The target is the cytotoxic translational repressor of a toxin-antitoxin stability system from Methanomicrobiales.

Target sequence: MPYTVIWTEKALKNLKKLPRETAARIVAAVERTRANPLDHLHPLRGSPYFKLRVGNYRVILDLRKKAMIVYVIKVGKRENVYDRI

Starting nanobody, numbered sequentially along the chain: QVQLQESGGGLVQAGGSLRLSCAASGTTSRILFWGWYRQAPGKEREFVATILIGDLTVYADSVKGRFTISRDNAKNTVYLQMNSLKPEDTAVYYCAVQLLSDPARAYWGQGTQVTVSS

Backbone model:
């Protein structure tokens, strides 16, 4: 059973600020992880969160294995996405 | 109770077209996300298309240029127009939604069968 993807309001606001093509690539990348999230996601050191790389962007995710849910927490450029985690 | 009802599936020859519908009932909430997913026998459920609030549309590479997602807010309904269908498109198609009123949860329909014969 693939994971359910839930977009937080913060992540949706982050997407709205991006060019349409970039936002679409990020959403597609997140959707490709649902079958096997651990194959695509890398742990974020010092945090319970994971990251997914999409070009110069990073997606911060909370993986809930028991519930089979992936929460998309934040989207941003690699140089500032980790601020205020 | 939030309910999603898919319709419009059926048997079609390769090269043909189908239009799927998914109507949401039991809620007055704004919908943040509509998605279409599909599952072929013996395979995992896979992403097909999504339309997010603000009308951002995203497609799986395998359906780009052939499928179009759209919505009608007055009818609380999402559509998937499927053109140039291939046998590989044969699957049960599911819709899913994320509501503003319940953002930590996704709701799923029961699915509609699409069969594409060669």
């Amino acid at each position: 059973m693939p994971y359910t993807v839930i977009w937080t309001e913060k992540a949706l606001k982050n997407l709205k600020k991006l060019p349409r093509e970039t936002a679409a690539r990020i959403v597609a990348a997140v959707e490709r992880t649902r079958a096997n999230p651990l194959d695509h996601l890398h742990p974020l050191r010092g945090s319970p969160y994971f990251k997914l790389r999409v070009g110069n962007y990073r997606v911060i995710l909370d993986l809930r294995k028991k519930a089979m849910i992936v929460y998309v927490i934040k989207v941003g450029k690699r140089e500032n996405v980790y601020d205020r985690i | 109770q939030v309910q999603l009802q898919e319709s419009g599936g059926g048997l079609v020859q390769a090269g043909g077209s189908l239009r799927l519908s998914c109507a949401a009932s039991g809620t007055t909430s704004r919908i943040l996300f509509w998605g279409w997913y599909r599952q072929a026998p013996g395979k995992e459920r896979e992403f097909v298309a999504t339309i997010l609030i603000g009308d951002l549309t995203v497609y799986a590479d395998s359906v780009k240029g052939r499928f179009t997602i759209s919505r009608d807010n007055a009818k609380n309904t999402v559509y998937l127009q499927m053109n140039s269908l291939k046998p590989e498109d044969t699957a049960v198609y599911y819709c899913a939604v994320q509501l503003l009123s319940d953002p930590a949860r996704a709701y799923w329909g029961q699915g509609t069968q699409v069969t594409v014969s060669s």

Every structure and every effect on binding described here is computed, and none has been measured.

In which direction does A104P, in the binder's CDR3, shift affinity for the target? Upward, the prediction says. Ala104 only grazes the target's Ile6 and Tyr71, whereas proline rests firmly against Ile6. Its ring probably offers more nonpolar surface to this strand and may also steady the loop. The binder's Gln98 gains contact with the target's Trp7 as well. This variant becomes the parent sequence, on which the next round builds.

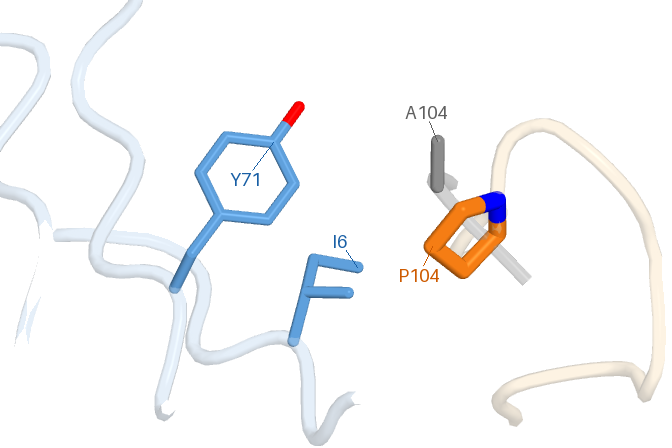
A104P beside the target's Ile6 and Tyr71, with the old side chain in gray, the new one in orange and target residues in blue. Dashes in these pictures mark polar contacts in a single prediction; only those that persist from model to model count as bonds in the text.

Suppose L52F, Q98M and L100Q are present together. Does the nanobody become a poorer binder? Yes, it is predicted to be far poorer. In CDR2, Phe52 adds the target's Trp7 and Leu12 to leucine's contact with Val27. In CDR3, however, Met98 keeps its contacts with the target's Ile6 and Trp7 but loses glutamine's hydrogen bond to the Trp7 backbone, and Gln100 mostly gives up leucine's contact with the target's Glu9. These losses may outweigh the gain, though the round cannot apportion blame. The parent sequence stands.

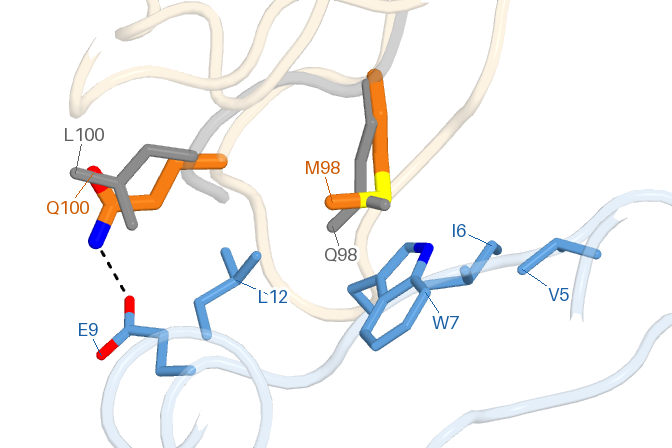
Q98M and L100Q with the target's Val5, Ile6, Trp7, Glu9 and Leu12.

Is D55E affinity-enhancing, affinity-reducing or neutral? Neutral, by prediction. Asp55 in CDR2 has a backbone hydrogen bond with the target's Arg20, and the longer glutamate only brushes that residue. An acid near an arginine does not guarantee a salt bridge, and the lost bond seems to matter little. The change is not kept.

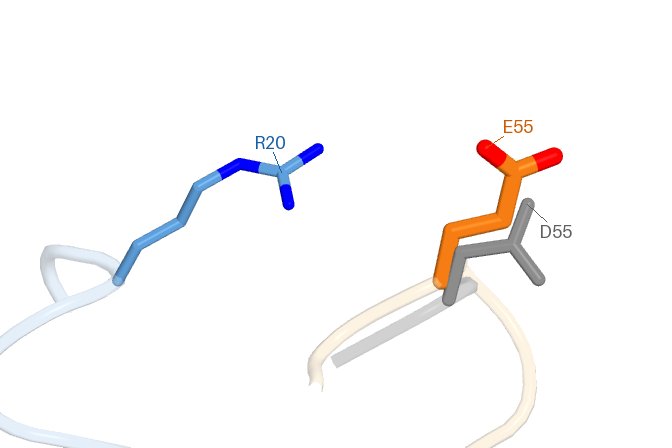
D55E next to the target's Arg20.

Which way do L52F and I53D together move affinity? Predicted affinity rises. Where Leu52 meets only the target's Val27, the larger aromatic ring spans Trp7, Leu12 and Val27, a hydrophobic patch shared between strand and helices. Neither isoleucine nor aspartate at binder position 53 makes a lasting contact. That points toward the phenylalanine, although the pair is not separated here. Both changes enter the parent sequence.

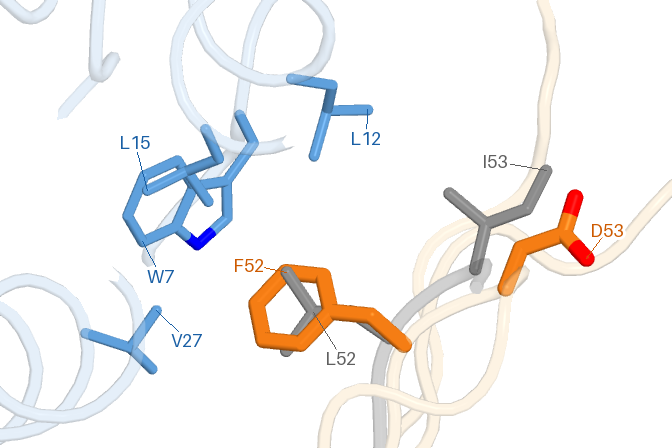
L52F and I53D with the target's Trp7, Leu12, Leu15 and Val27.

If we introduce A106V, is the binder any poorer? No, it is modelled as a better one. Ala106 in CDR3 hardly reaches the target's Thr4 and Ile6, while valine sits against both, its two extra methyl groups plausibly filling space along the strand. Elsewhere, the binder's Leu56 picks up the target's Ala24, and the binder's Arg30 comes near the target's Lys16, a meeting of like charges that does not cancel the gain. Val106 is carried forward.

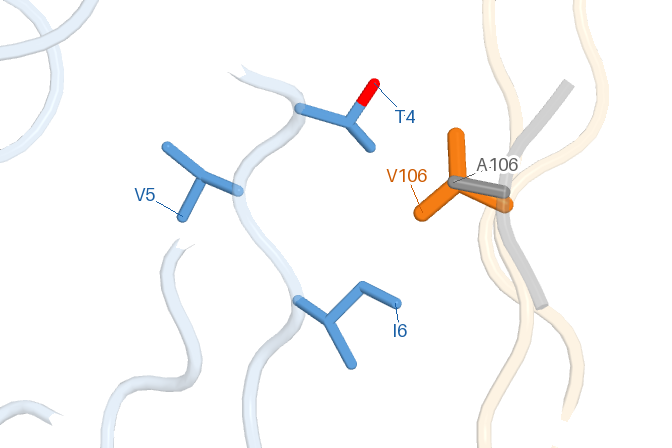
A106V against the target's Thr4, Val5 and Ile6.

How should we classify the combination of F33N, G54N and D55G? As affinity-enhancing in the model. In CDR1, Asn33 largely surrenders phenylalanine's contact with the target's Trp7. In CDR2, Gly54's backbone hydrogen bond with the target's Arg20 gives way to Asn54 lying against the target's Lys16, and Gly55 drops aspartate's faint contact with Arg20. The binder's Asp53, itself unchanged, now forms a salt bridge with Lys16. Moving the flexible glycine may let the loop present that charge, but no single change can claim the credit. All three join the parent sequence.

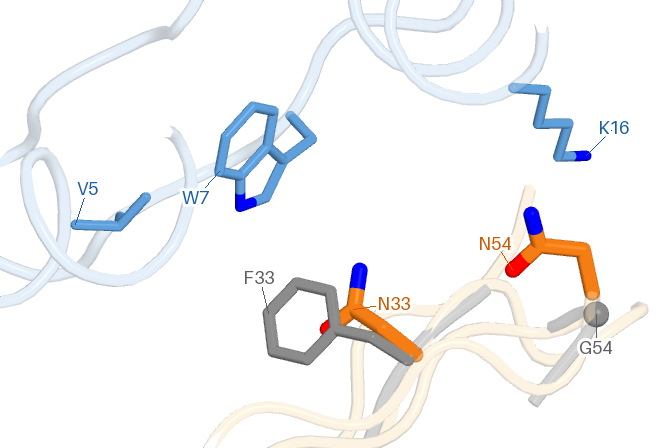
G54N and F33N with the target's Val5, Trp7 and Lys16.

Where does affinity go with L56I, T57S and V58P? Sharply downward, according to the calculation. Along the target's helix, Ile56 keeps Ala23 and Ala24 but loses Arg20, Ser57 loses threonine's light touch on Ala24, and Pro58 keeps Ala24 and Val27 but loses Ala28. The binder's Phe47 picks up Ala28, apparently without making good the loss. Proline also removes a backbone NH and may distort this stretch of CDR2. None of the three is retained.

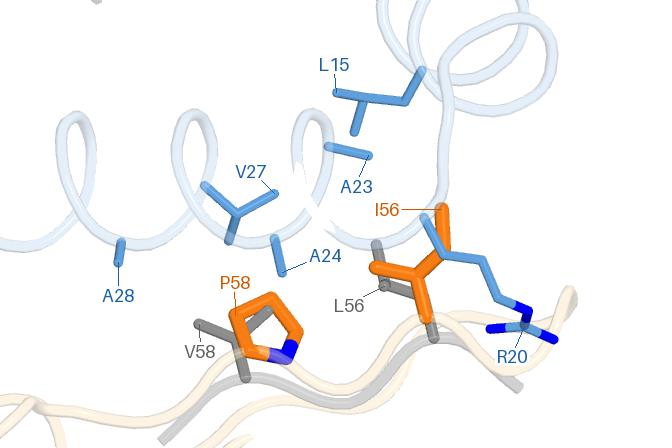
L56I and V58P with the target's Leu15, Arg20, Ala23, Ala24, Val27 and Ala28.

Suppose Q98L is made alone. Do we have a poorer binder? Yes, a much poorer one is predicted. Gln98 lies against the target's Ile6 and hydrogen-bonds to the backbone of Trp7. Leucine contacts both residues but has no polar group to offer that backbone. We can infer that its particular packing fails to repay the lost bond, and the parent sequence keeps glutamine.

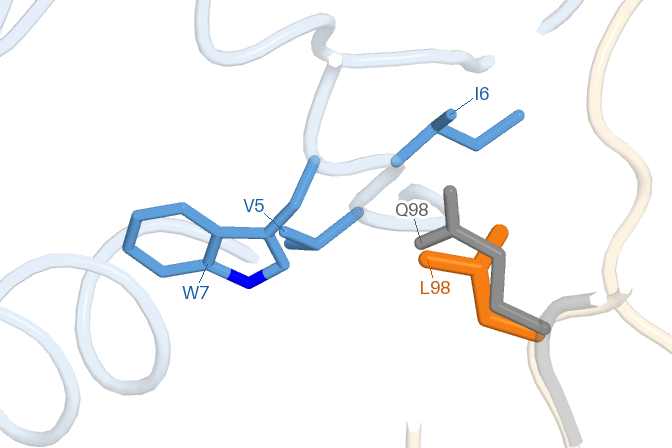
Q98L beside the target's Val5, Ile6 and Trp7.

Is the pairing of F52L and V106A enhancing, reducing or neutral? Affinity-reducing, as computed. In the parent sequence, Phe52 covers the target's Trp7, Leu12, Leu15 and Val27, whereas leucine merely skims Leu12 and Leu15. Ala106 holds on to the target's Ile6 but lets go of Thr4. Both changes shrink a side chain that fills nonpolar space, so both may contribute, and valine's advantage has already appeared on its own. Neither reversal is adopted.

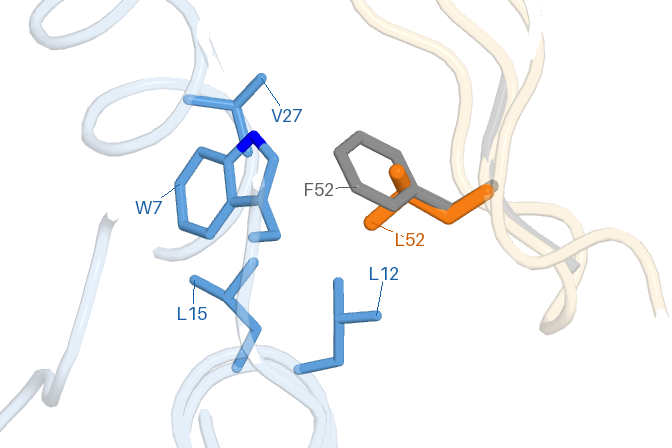
F52L with the target's Trp7, Leu12, Leu15 and Val27.

In which direction does L56N shift affinity? Downward; affinity is expected to drop. Leu56 lies across the target's Arg20, Ala23 and Ala24, and asparagine keeps only Arg20. The two alanines expose small nonpolar side chains that a polar amide seems poorly suited to cover. Leucine stays.

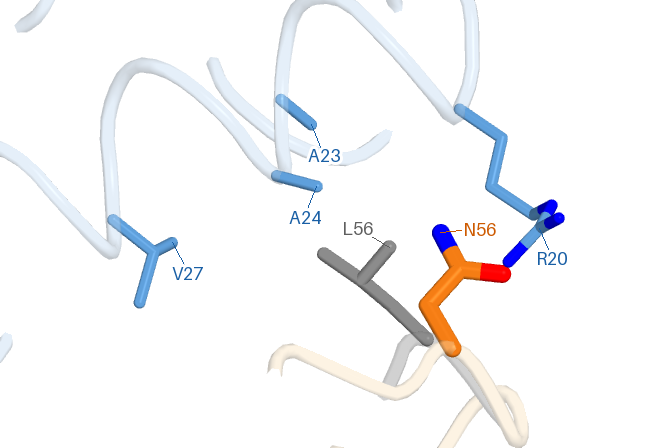
L56N with the target's Arg20, Ala23, Ala24 and Val27.

Would L100K make this a poorer binder? No, it is predicted to be about as good as before. Leu100 rests against the target's Glu9, and lysine replaces that contact with a salt bridge. Pairing charges means stripping some water from both, which may explain the even trade. The parent sequence is unchanged.

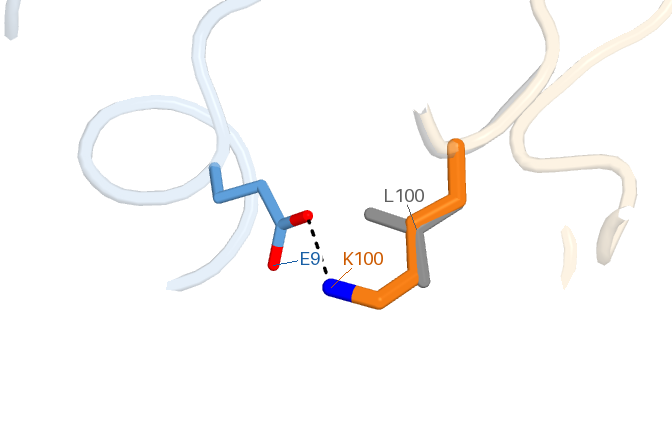
L100K next to the target's Glu9.

What class do T50S and T57S fall into when made together? Neutral, in the model. Binder position 50 just brushes the target's Val27, and position 57 its Ala24, whether they hold threonine or serine. The missing methyl groups seem to do little at these marginal CDR2 contacts. Both threonines remain.

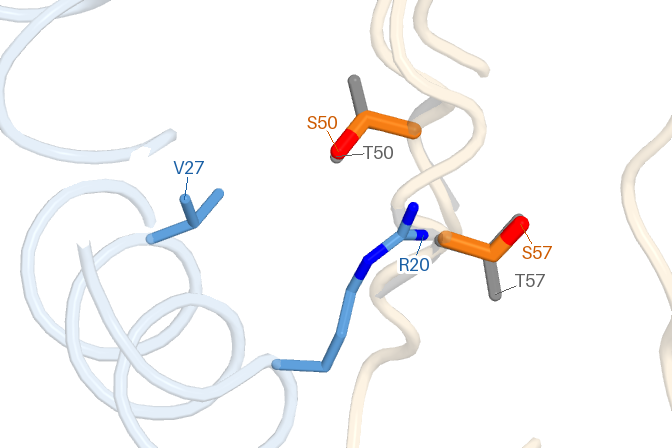
T57S and T50S with the target's Arg20 and Val27.

Which way does affinity move with F52L, L56F and P104D? Steeply down in the prediction, and the variant cannot be placed on the target with confidence, so we have no new contacts to read. The changes disturb three established sites: Phe52 on the target's hydrophobic patch, Leu56 on its helix and Pro104 on its Ile6. A smaller side chain, a bulkier one and a new charge could each be at fault. We return to the parent sequence.

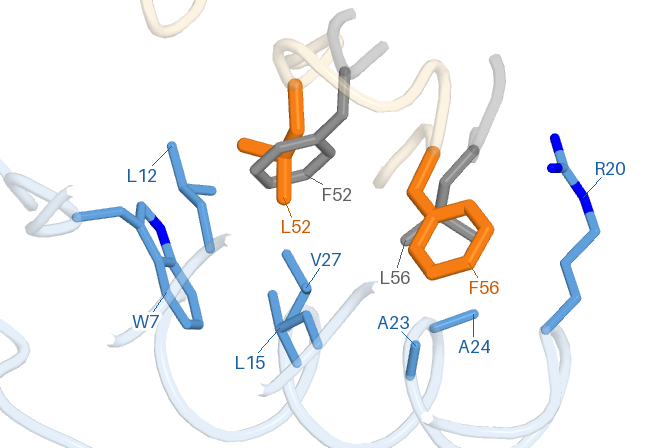
F52L and L56F with the target's Trp7, Leu12, Leu15, Arg20, Ala23, Ala24 and Val27.

Suppose the binder carries D53V and T57E. Is it poorer for them? Yes, predicted binding weakens. Valine cannot form Asp53's salt bridge with the target's Lys16 and finds no other partner. The binder's Asn54 also loses Lys16, and its Arg30 no longer sits near that like charge. Position 57 only grazes the target's Ala24 before and after, so the broken bridge is the likelier cause, though the new glutamate is not cleared. The pair is set aside.

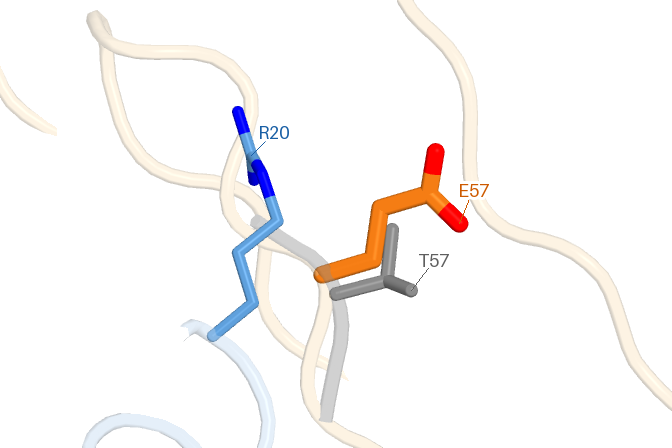
T57E near the target's Arg20.

Does Q98F count as enhancing, reducing or neutral? It is computed to be neutral. Phenylalanine loses the hydrogen bond to the backbone of the target's Trp7, keeps Ile6 and reaches Thr4. Other contacts shift too: the binder's Tyr37 loses its hydrogen bonds to the target's Glu31 and Arg34 and its packing against Glu31, while the binder's Arg45 gains a backbone hydrogen bond with Arg34 and its Pro103 meets the target's Tyr71. Glutamine's bond is therefore not indispensable, and this rearrangement may supply compensation that leucine lacks. With no net gain, Gln98 stays.

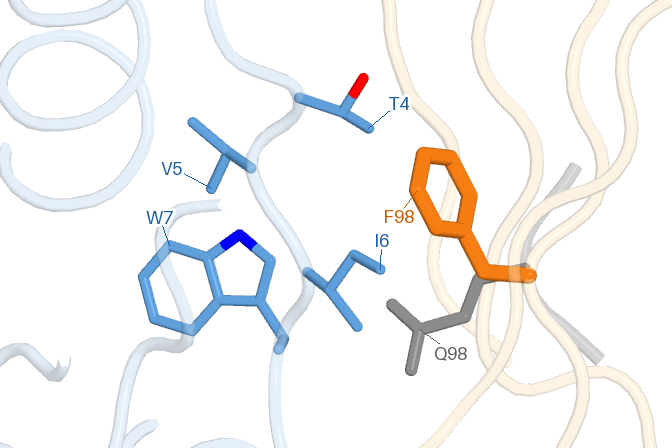
Q98F with the target's Thr4, Val5, Ile6 and Trp7.

What do N33V, D53L and P104R together do to affinity? They lower it greatly, the model says. Val33, like asparagine, has only a faint contact with the target's Trp7. Leu53 forfeits the salt bridge with the target's Lys16, and the binder's Asn54 and Arg30 leave that lysine too. Arg104 lies against the target's Tyr71 instead of Ile6, and the binder's Leu100 loses the target's Glu9. Weakening both CDR2 and CDR3 probably explains the size of the fall. The parent sequence is retained.

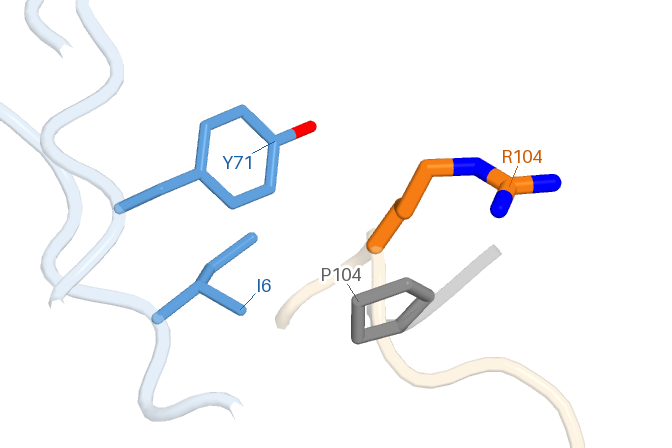
P104R with the target's Ile6 and Tyr71.

With F52L, D53I and P104A in place, would we expect a poorer binder? Yes, a far poorer one, and its modelled position is too uncertain for its contacts to be trusted. These reversals remove the ring that covers the target's hydrophobic patch, the acid that pairs with its Lys16 and the proline that rests on its Ile6. The result fits those residues mattering as a group, without ranking them. The reversals are discarded.

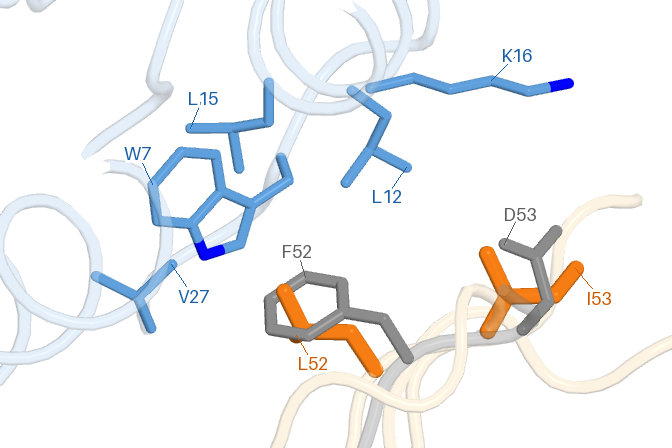
F52L and D53I with the target's Trp7, Leu12, Leu15, Lys16 and Val27.

How do we classify L56I on its own? As affinity-reducing, by prediction. Isoleucine keeps the target's Arg20 but loses Ala23 and Ala24. The binder's Tyr37 also stops packing against the target's Glu31 and its Phe52 slips off Leu15, while a new hydrogen bond from the binder's Glu44 to the backbone of the target's Met1 seems insufficient to compensate. Isoleucine is as nonpolar as leucine but branches nearer the backbone, so shape appears to matter as well. The parent sequence keeps Leu56.

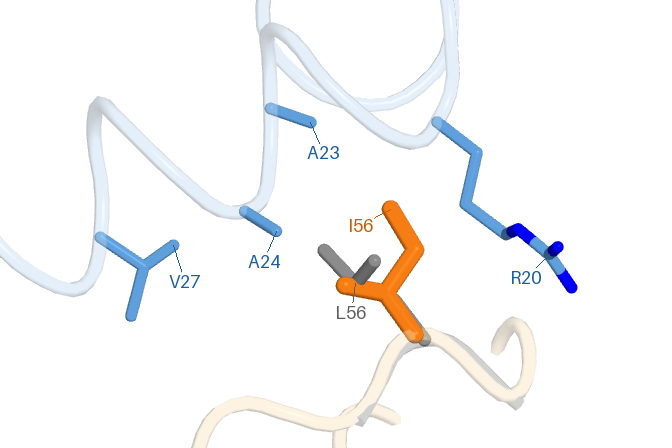
L56I with the target's Arg20, Ala23, Ala24 and Val27.

The best design overall carries F33N, L52F, I53D, G54N, D55G, A104P and A106V. It is predicted to bind far better than the starting nanobody, and its interface is modelled with confidence.

Its sequence is: QVQLQESGGGLVQAGGSLRLSCAASGTTSRILNWGWYRQAPGKEREFVATIFDNGLTVYADSVKGRFTISRDNAKNTVYLQMNSLKPEDTAVYYCAVQLLSDPPRVYWGQGTQVTVSS

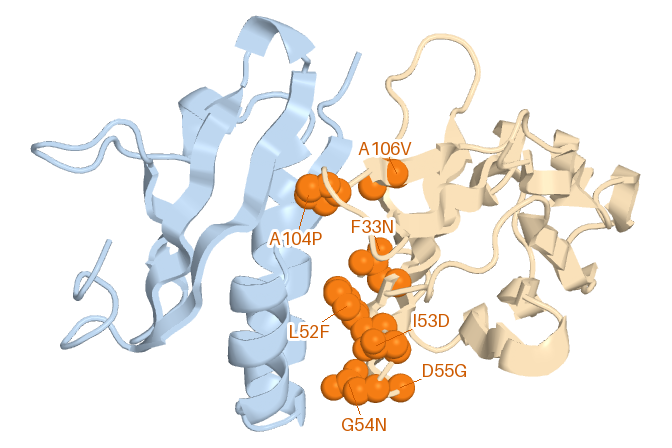
The whole final complex, with the target in pale blue, the binder in pale orange and the side chains that differ from the start as orange spheres.

So what does this target want from a binder? In CDR2, the predictions favor an aromatic ring at position 52 over the target's Trp7, Leu12, Leu15 and Val27, and an acid at 53 to pair with its Lys16, with Asn54 alongside. They favor leucine specifically at 56, across the target's Arg20, Ala23 and Ala24, and keep Val58 against Ala24, Val27 and Ala28.

In CDR3, they favor compact nonpolar side chains, Pro104 and Val106, on the strand bearing the target's Thr4 and Ile6. Glutamine at 98 bonds to the backbone of the target's Trp7, and only phenylalanine matches it among the replacements tried. The binder's Leu32 on the target's Leu12, and its framework residues Tyr37, Arg45 and Phe47 around the target's Pro2, Glu31 and Arg34, complete the modelled interface, though none is varied here. Binder position 100 accepts leucine or lysine, and 50 and 57 tolerate serine.

The predictions argue against leucine at 98 and against asparagine or isoleucine at 56. On the less direct evidence of combined changes, they also discourage shrinking Phe52 or Val106, making 53 hydrophobic, putting proline at 58 and placing a charge at 104.